User: The target is the gliding motility-associated C-terminal domain-containing protein from Flavobacteriaceae.

Target sequence: MGCIIQRGISPNNDGENDSFDLSAYDVRRLVIFNRYGTEVYSRNNYVNEWFGQDSSGNELTDATYFYVITTNDGKEITGWIYVNR

Starting nanobody, numbered sequentially: QVQLQESGGGLVQAGGSLRLSCAASGRTFRLLAAGWFRQAPGKEREFVAAISWSDGSTYDADSVKGRFAISRDNAKNTVYLQMNSLKPEDTAVYYCAAVVIDLLGSPDNIRYYWGQGTQVTVSS

Modelled complex:
């Protein structure tokens, strides 16, 4: 299991840092909040498909977002990630 | 259910300092993160600072970086905001916010709670 989580993604379709890569974890749930405390994205059994979009598929603004990760082995990991296109 | 109680607000002269506190209480829960937001009259609520409960890492808004410091006391489920070098533009209602897991309900039941706010007024 990896110890480092990205501090940012750059979803500009250049093949680098386009998605939030949690492949080192067995993620049960990912939740993303904006800086106003609003949940903007969530996914059970996350498979690296967050490119800075909301739950409707619309692009989120360039900003820092707060994430909550729960894993199948019972860990909770929180932090913030910057979306920059 | 979790309640957040802010304290430490008040009136202070420019250049002064205040320390805000926010204590989380309730039934069985685990804090995941906590932070501070503020809202001045006629403006949108804005992010100030946040701290992760798992590793204590912090994030500060640029407008307060170097002047405000967020910290925590894990044993008391309490987050603090030390505000130094206060300016009149820091005048706002300051809200505590927290992200928790409710351990008595669904184990994936992640909730966002807000406090009622505490007024900070900075006079010139």
């Amino acid at each position: 299991m990896g110890c480092i989580i990205q501090r940012g993604i750059s979803p500009n379709n250049d093949g680098e840092n386009d998605s939030f890569d949690l492949s080192a974890y067995d993620v049960r749930r990912l939740v993303i909040f904006n800086r106003y405390g609003t949940e903007v994205y969530s996914r059970n059994n996350y498979v690296n498909e967050w490119f800075g979009q909301d739950s409707s598929g619309n692009e989120l603004t360039d900003a820092t977002y707060f994430y909550v990760i729960t894993t199948n082995d019972g860990k909770e990991i929180t932090g913030w990630i910057y979306v920059n296109r | 259910q979790v309640q957040l109680q802010e304290s430490g607000g008040g009136l202070v002269q420019a250049g002064g300092s205040l320390r805000l506190s926010c204590a989380a209480s309730g039934r069985t829960f685990r804090l995941l993160a906590a932070g501070w937001f503020r809202q001045a009259p006629g403006k949108e609520r804005e992010f100030v600072a946040a701290i992760s409960w798992s590793d204590g890492s912090t994030y500060d808004a640029d407008s307060v970086k170097g002047r405000f410091a967020i910290s925590r006391d894990n044993a008391k489920n309490t987050v603090y905001l030390q505000m130094n070098s206060l300016k009149p533009e820091d005048t706002a209602v300051y809200y505590c916010a927290a992200v928790v897991i409710d351990l008595l309900g669904s184990p994936d039941n992640i909730r966002y709670y807000w406090g009622q706010g505490t007024q900070v007024t900075v006079s010139s």

Expert: Every structure and outcome here comes from prediction, with no binding measured.

User: Does S52P/S54G/D108T weaken or strengthen binding?

Expert: It weakens predicted binding, so the starting design remains the running best. Originally, S52 in CDR2 hydrogen-bonds to target T78, S54 grazes target E76 and T78, and D108 in CDR3 forms a salt bridge with target R28. The substitutions remove both hydroxyls and the charge, but the variant has no reliable pose, and their effects cannot be separated.

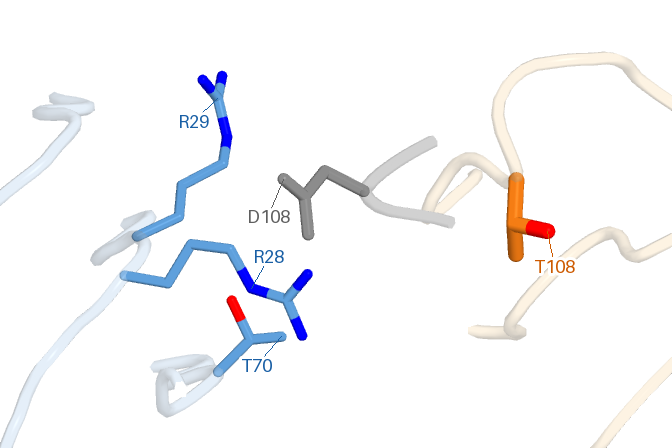
D108T near target R28, R29 and T70, overlaid on the earlier pose, with the old side chain gray, the new orange and target residues blue. Here and below, any dashes link polar atoms that lie close in one sampled model; the description keeps to bonds found in a majority of the models.

User: Does A33I/S57R/V99I bring about stronger binding than the running best?

Expert: Yes, predicted binding is stronger, and all three carry forward. In CDR1, I33 keeps alanine's contact with target F66 and adds T78. R57 in CDR2 rests against target W80, which serine only brushed, though it nears the like-charged target R7. Position 99 in CDR3 shifts from target F66 to F33, while binder F47 and A50 gain F66. Fuller packing around these aromatics probably helps, but no substitution can be credited alone.

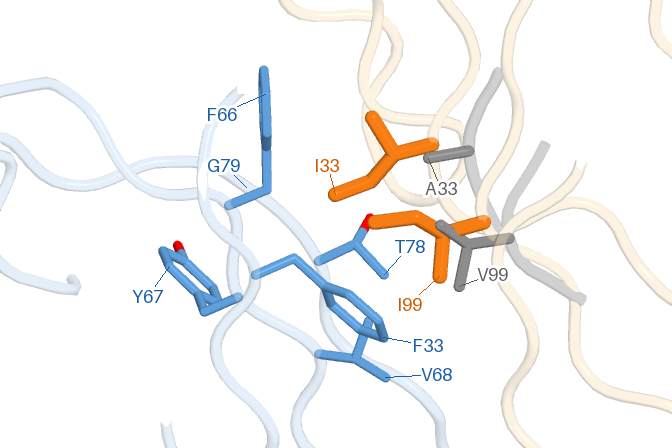
A33I and V99I with target F33, F66, V68 and T78.

User: Evaluate the effect of S54I on affinity.

Expert: Predicted affinity barely changes, so serine stays. Isoleucine trades hydrogen bonds to target T78 for packing against E76 and T78, and binder L32 loses its backbone hydrogen bond to T78. The gains and losses seem to cancel.

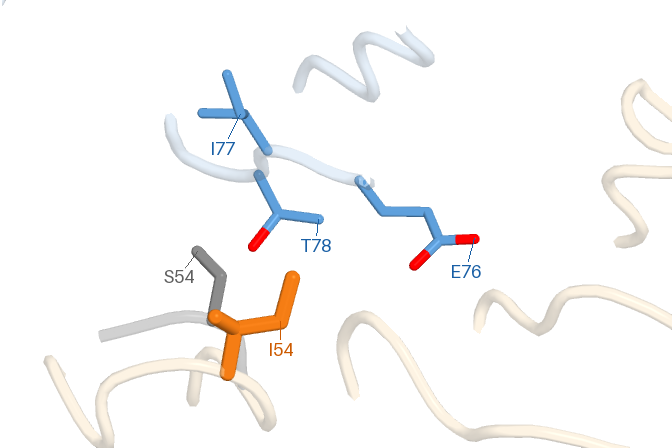
S54I beside target E76, I77 and T78.

User: Y59M: keep or toss, binding-wise?

Expert: Keep; predicted binding improves, making this the running best. This CDR2 position gives up a hydrogen bond to target T64, retains packing on T64 and W80, and adds F66. Flexible, nonpolar methionine plausibly fits between the aromatics better. Binder D108 also gains a hydrogen bond to target T70.

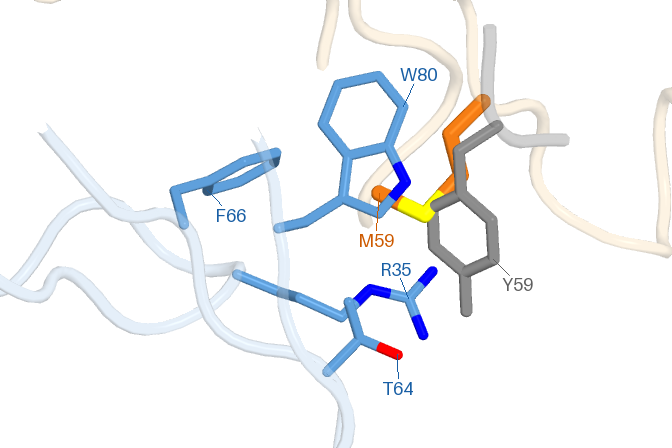
Y59M among target T64, F66 and W80.

User: Does L32Y weaken or strengthen binding?

Expert: It weakens binding in the prediction, and leucine stays. Tyrosine preserves this CDR1 residue's contacts with target V68, E76 and T78 and adds a hydrogen bond to E76. However, binder I101 loses packing on target E76, and binder D108 on target R28. The ring may crowd its neighbors, though the contacts give no clear cause.

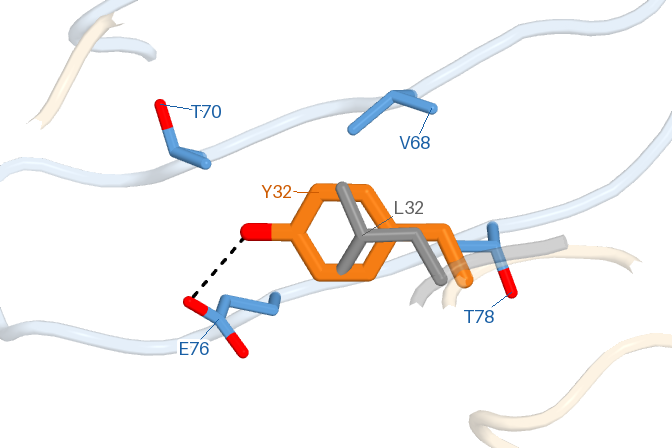
L32Y with target V68, T70, E76 and T78.

User: Does Y112W bring about stronger binding than the running best?

Expert: Yes, stronger binding is predicted, and W112 carries forward. Like tyrosine, this CDR3 tryptophan lies against target F33 and G37, but it also reaches F66. The larger ring system probably covers more of the hydrophobic patch.

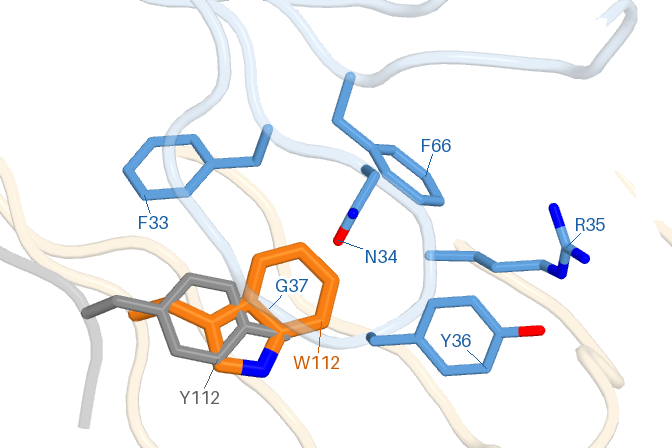
Y112W with target F33, G37 and F66.

User: Evaluate the effect of M59H on affinity.

Expert: Predicted affinity decreases, so methionine stays. Histidine holds on to target W80 but lets go of T64 and F66, and binder I33 also loses F66. A new salt bridge from binder E44 to target R35 evidently cannot compensate. The shorter, polar ring seems ill suited to this site.

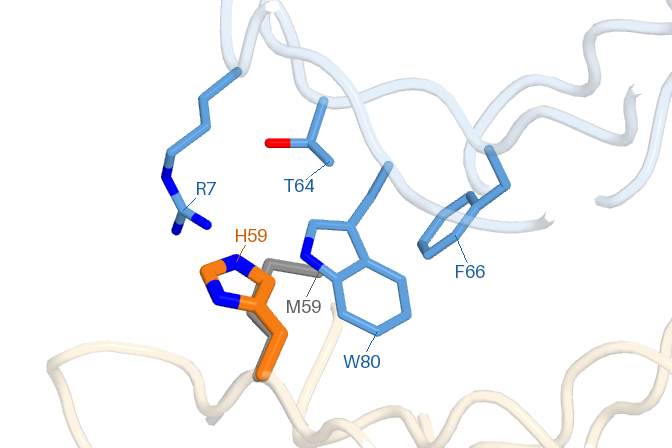
M59H near target T64, F66 and W80.

User: W112F: keep or toss, binding-wise?

Expert: Toss; predicted binding worsens. Phenylalanine still touches target F33 and G37 but, like tyrosine, misses F66. This suggests that tryptophan's reach matters beyond simply being aromatic.

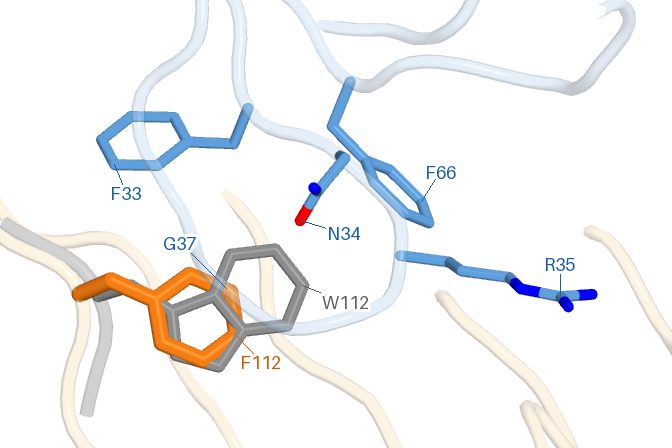
W112F with target F33, G37 and F66.

User: Does I101S weaken or strengthen binding?

Expert: Neither; predicted binding is about steady, and isoleucine stays. This CDR3 residue only skims target T70 and E76, and serine only skims E76, so there is probably little to lose. Binder D108's hydrogen bond to target T70 disappears without evident cost.

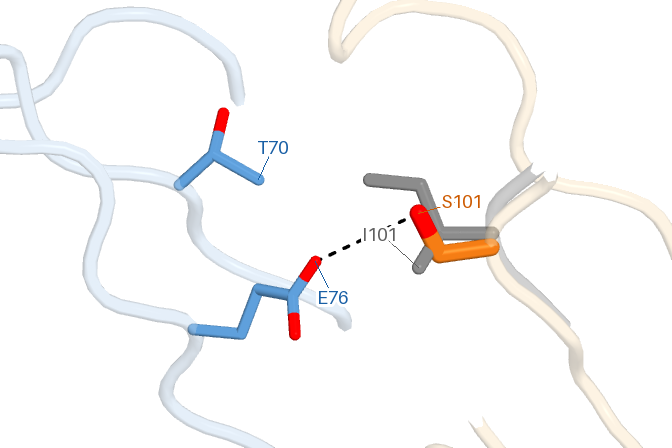
I101S near target T70 and E76.

User: Does S52A/I110V/R111Q bring about stronger binding than the running best?

Expert: No, predicted binding weakens, and none is retained. A52 keeps contact with target W80 but loses serine's hydrogen bonds to T78. In CDR3, V110 still meets target F33 and V68, while position 111 hardly touches F33 either way. The missing hydroxyl is a plausible cause, but it is not isolated here.

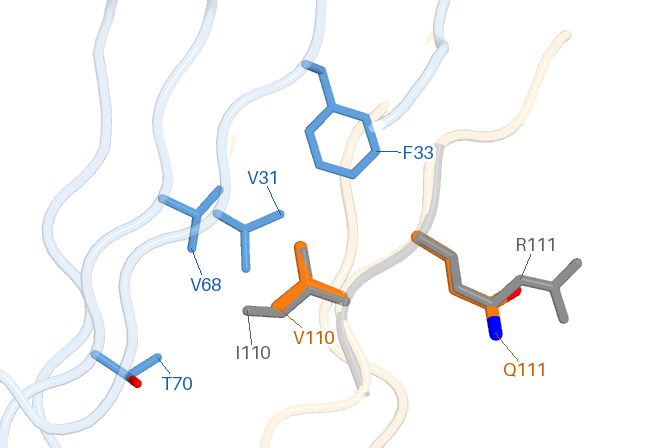
I110V and R111Q near target V31, F33 and V68.

User: Evaluate the effect of I110L on affinity.

Expert: Computed affinity decreases, so isoleucine stays. Leucine keeps target V68 but exchanges F33 for V31. With size unchanged, its different branching probably fits less well against the aromatic ring.

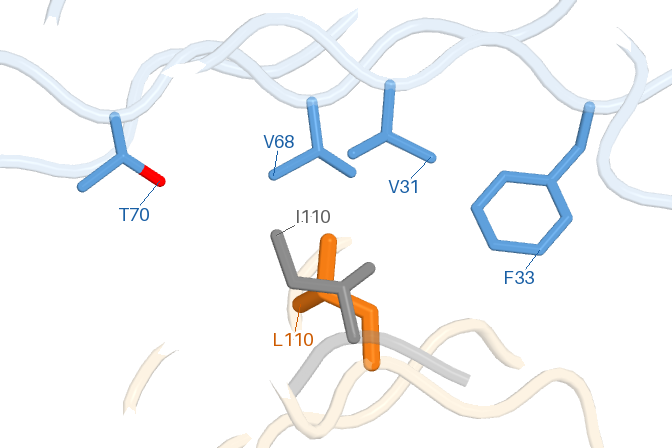
I110L with target V31, F33 and V68.

User: I99L: keep or toss, binding-wise?

Expert: Toss; predicted binding worsens sharply. Leucine retains target F33 and adds V68, but the surroundings rearrange: binder W114 loses target Y36, and binder A50 moves from target W80 to F66. The position may need branching close to the backbone, as in valine and isoleucine, though the contacts do not explain so large a drop.

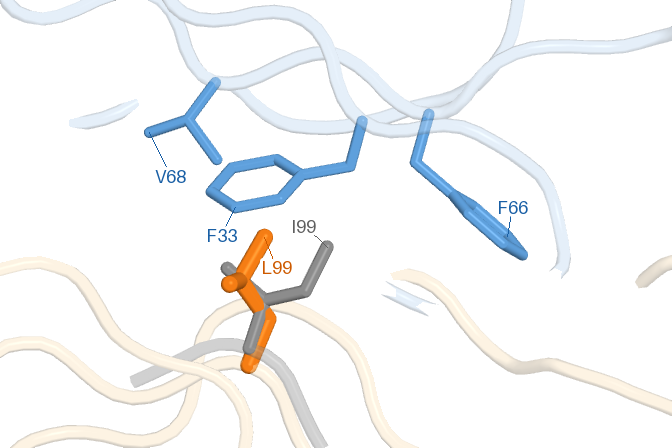
I99L among target F33, F66 and V68.

User: Does I51F/I101R/D108N weaken or strengthen binding?

Expert: It strengthens predicted binding and becomes the running best. Where isoleucine made little contact, R101 forms a salt bridge with target E76 and a hydrogen bond to T70, despite lying near positive R28. N108 replaces the salt bridge to target R28 with a hydrogen bond, keeping R29 but losing T70. Position 51 in CDR2 only grazes target W80, before and after. Arginine's new pairings are an appealing explanation, but the credit belongs to the set.

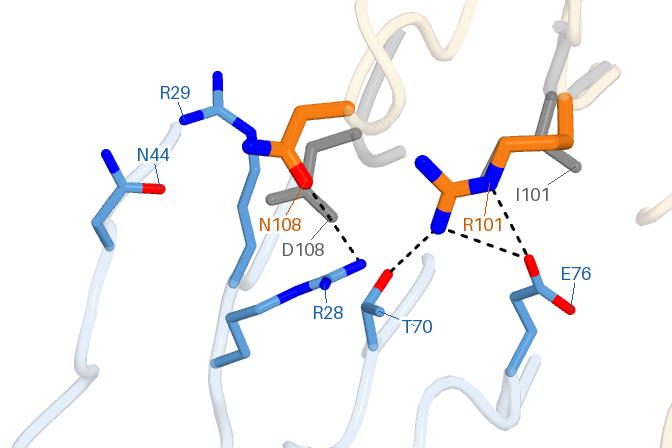
D108N and I101R with target R28, R29, T70 and E76.

User: Does I33A/M59Y/W112D bring about stronger binding than the running best?

Expert: No, predicted binding is far weaker, and the variant is dropped. All three replaced side chains press against target F66. Alanine shrinks one, tyrosine lacked that contact earlier, and aspartate brings charge to a hydrophobic patch. The interface plausibly loses its core, but no dependable pose emerges to show how.

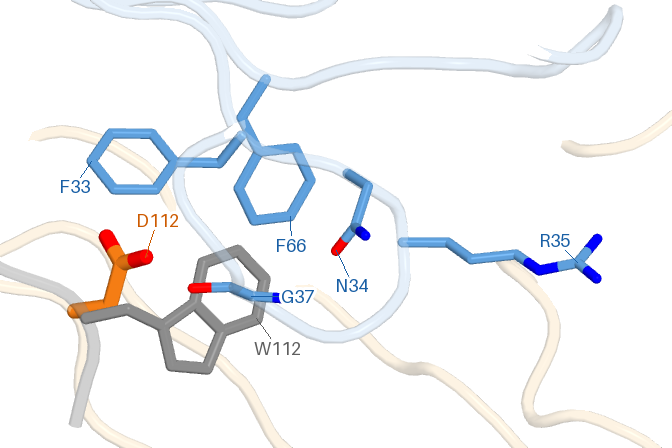
W112D near target F33, R35, G37 and F66.

User: Evaluate the effect of N109D on affinity.

Expert: There is no discernible effect on predicted affinity, and asparagine stays. Neither side chain at this CDR3 position makes lasting contact with the target, so the added charge probably has no partner.

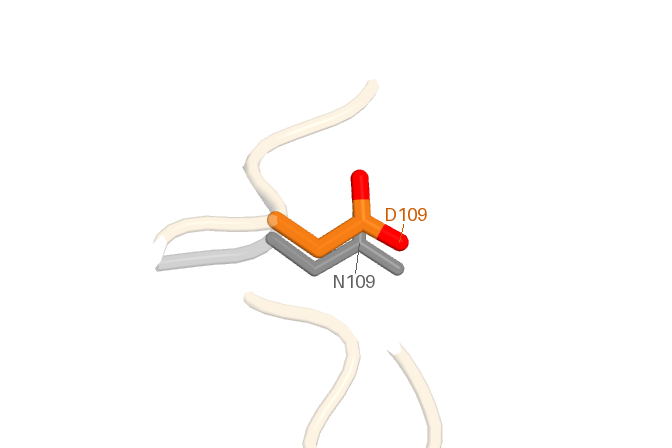
N109D, with no target residue close enough to draw.

User: M59Y/N108E/W112G: keep or toss, binding-wise?

Expert: Toss; predicted binding is much worse. Y59 regains its hydrogen bond to target T64 but loses F66. E108 forms a salt bridge with target R28 but leaves R29. G112 only brushes target F33 and G37, giving up tryptophan's packing on those, R35 and F66. Lost hydrophobic coverage likely dominates, though the individual effects are not separated.

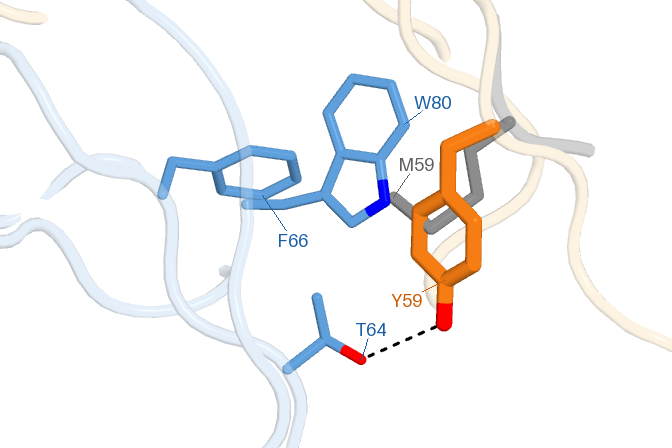
M59Y with target T64, F66 and W80.

User: Which design is best overall, and what does this target want?

Expert: The best carries A33I/I51F/S57R/Y59M/V99I/I101R/D108N/Y112W. It has a confidently modelled interface and is predicted to bind far better than the start.

Final sequence: QVQLQESGGGLVQAGGSLRLSCAASGRTFRLLIAGWFRQAPGKEREFVAAFSWSDGRTMDADSVKGRFAISRDNAKNTVYLQMNSLKPEDTAVYYCAAIVRDLLGSPNNIRWYWGQGTQVTVSS

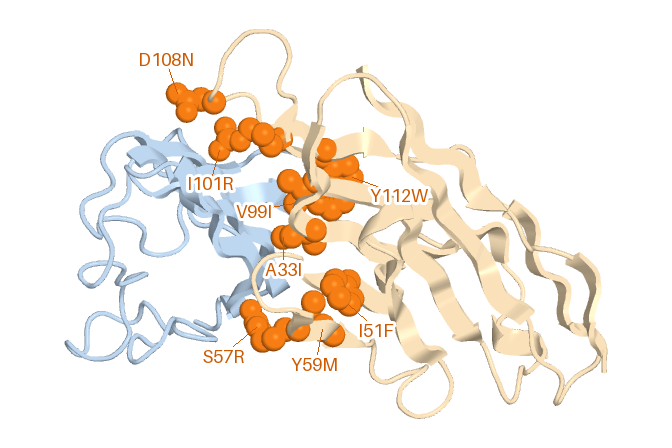
The final complex, with the target pale blue, the binder pale orange and side chains that differ from the start as orange spheres.

The predictions favor close hydrophobic coverage of the target's strands, especially F33, F66, V68 and W80. On the binder, that means tryptophan at 112 to span target F33 and F66, methionine at 59 to join target T64, F66 and W80, isoleucine at 99 and 110 against target F33, and leucine at 32 against target V68. Binder I33 and framework F47 also cover target F66.

Around this core, the favored design uses polar side chains: binder S52 and S54 hydrogen-bond to target T78, R30 and R101 pair with target E76, and N108 meets target R28. The evidence for I33, S52, R101 and N108 comes only from combined substitutions, while 54 tolerates isoleucine and 109 aspartate.

The predictions disfavor smaller side chains at 112, tyrosine or histidine at 59, tyrosine at 32, and leucine at 99 or 110. An extra hydrogen bond or salt bridge does not appear to repay lost packing in the core.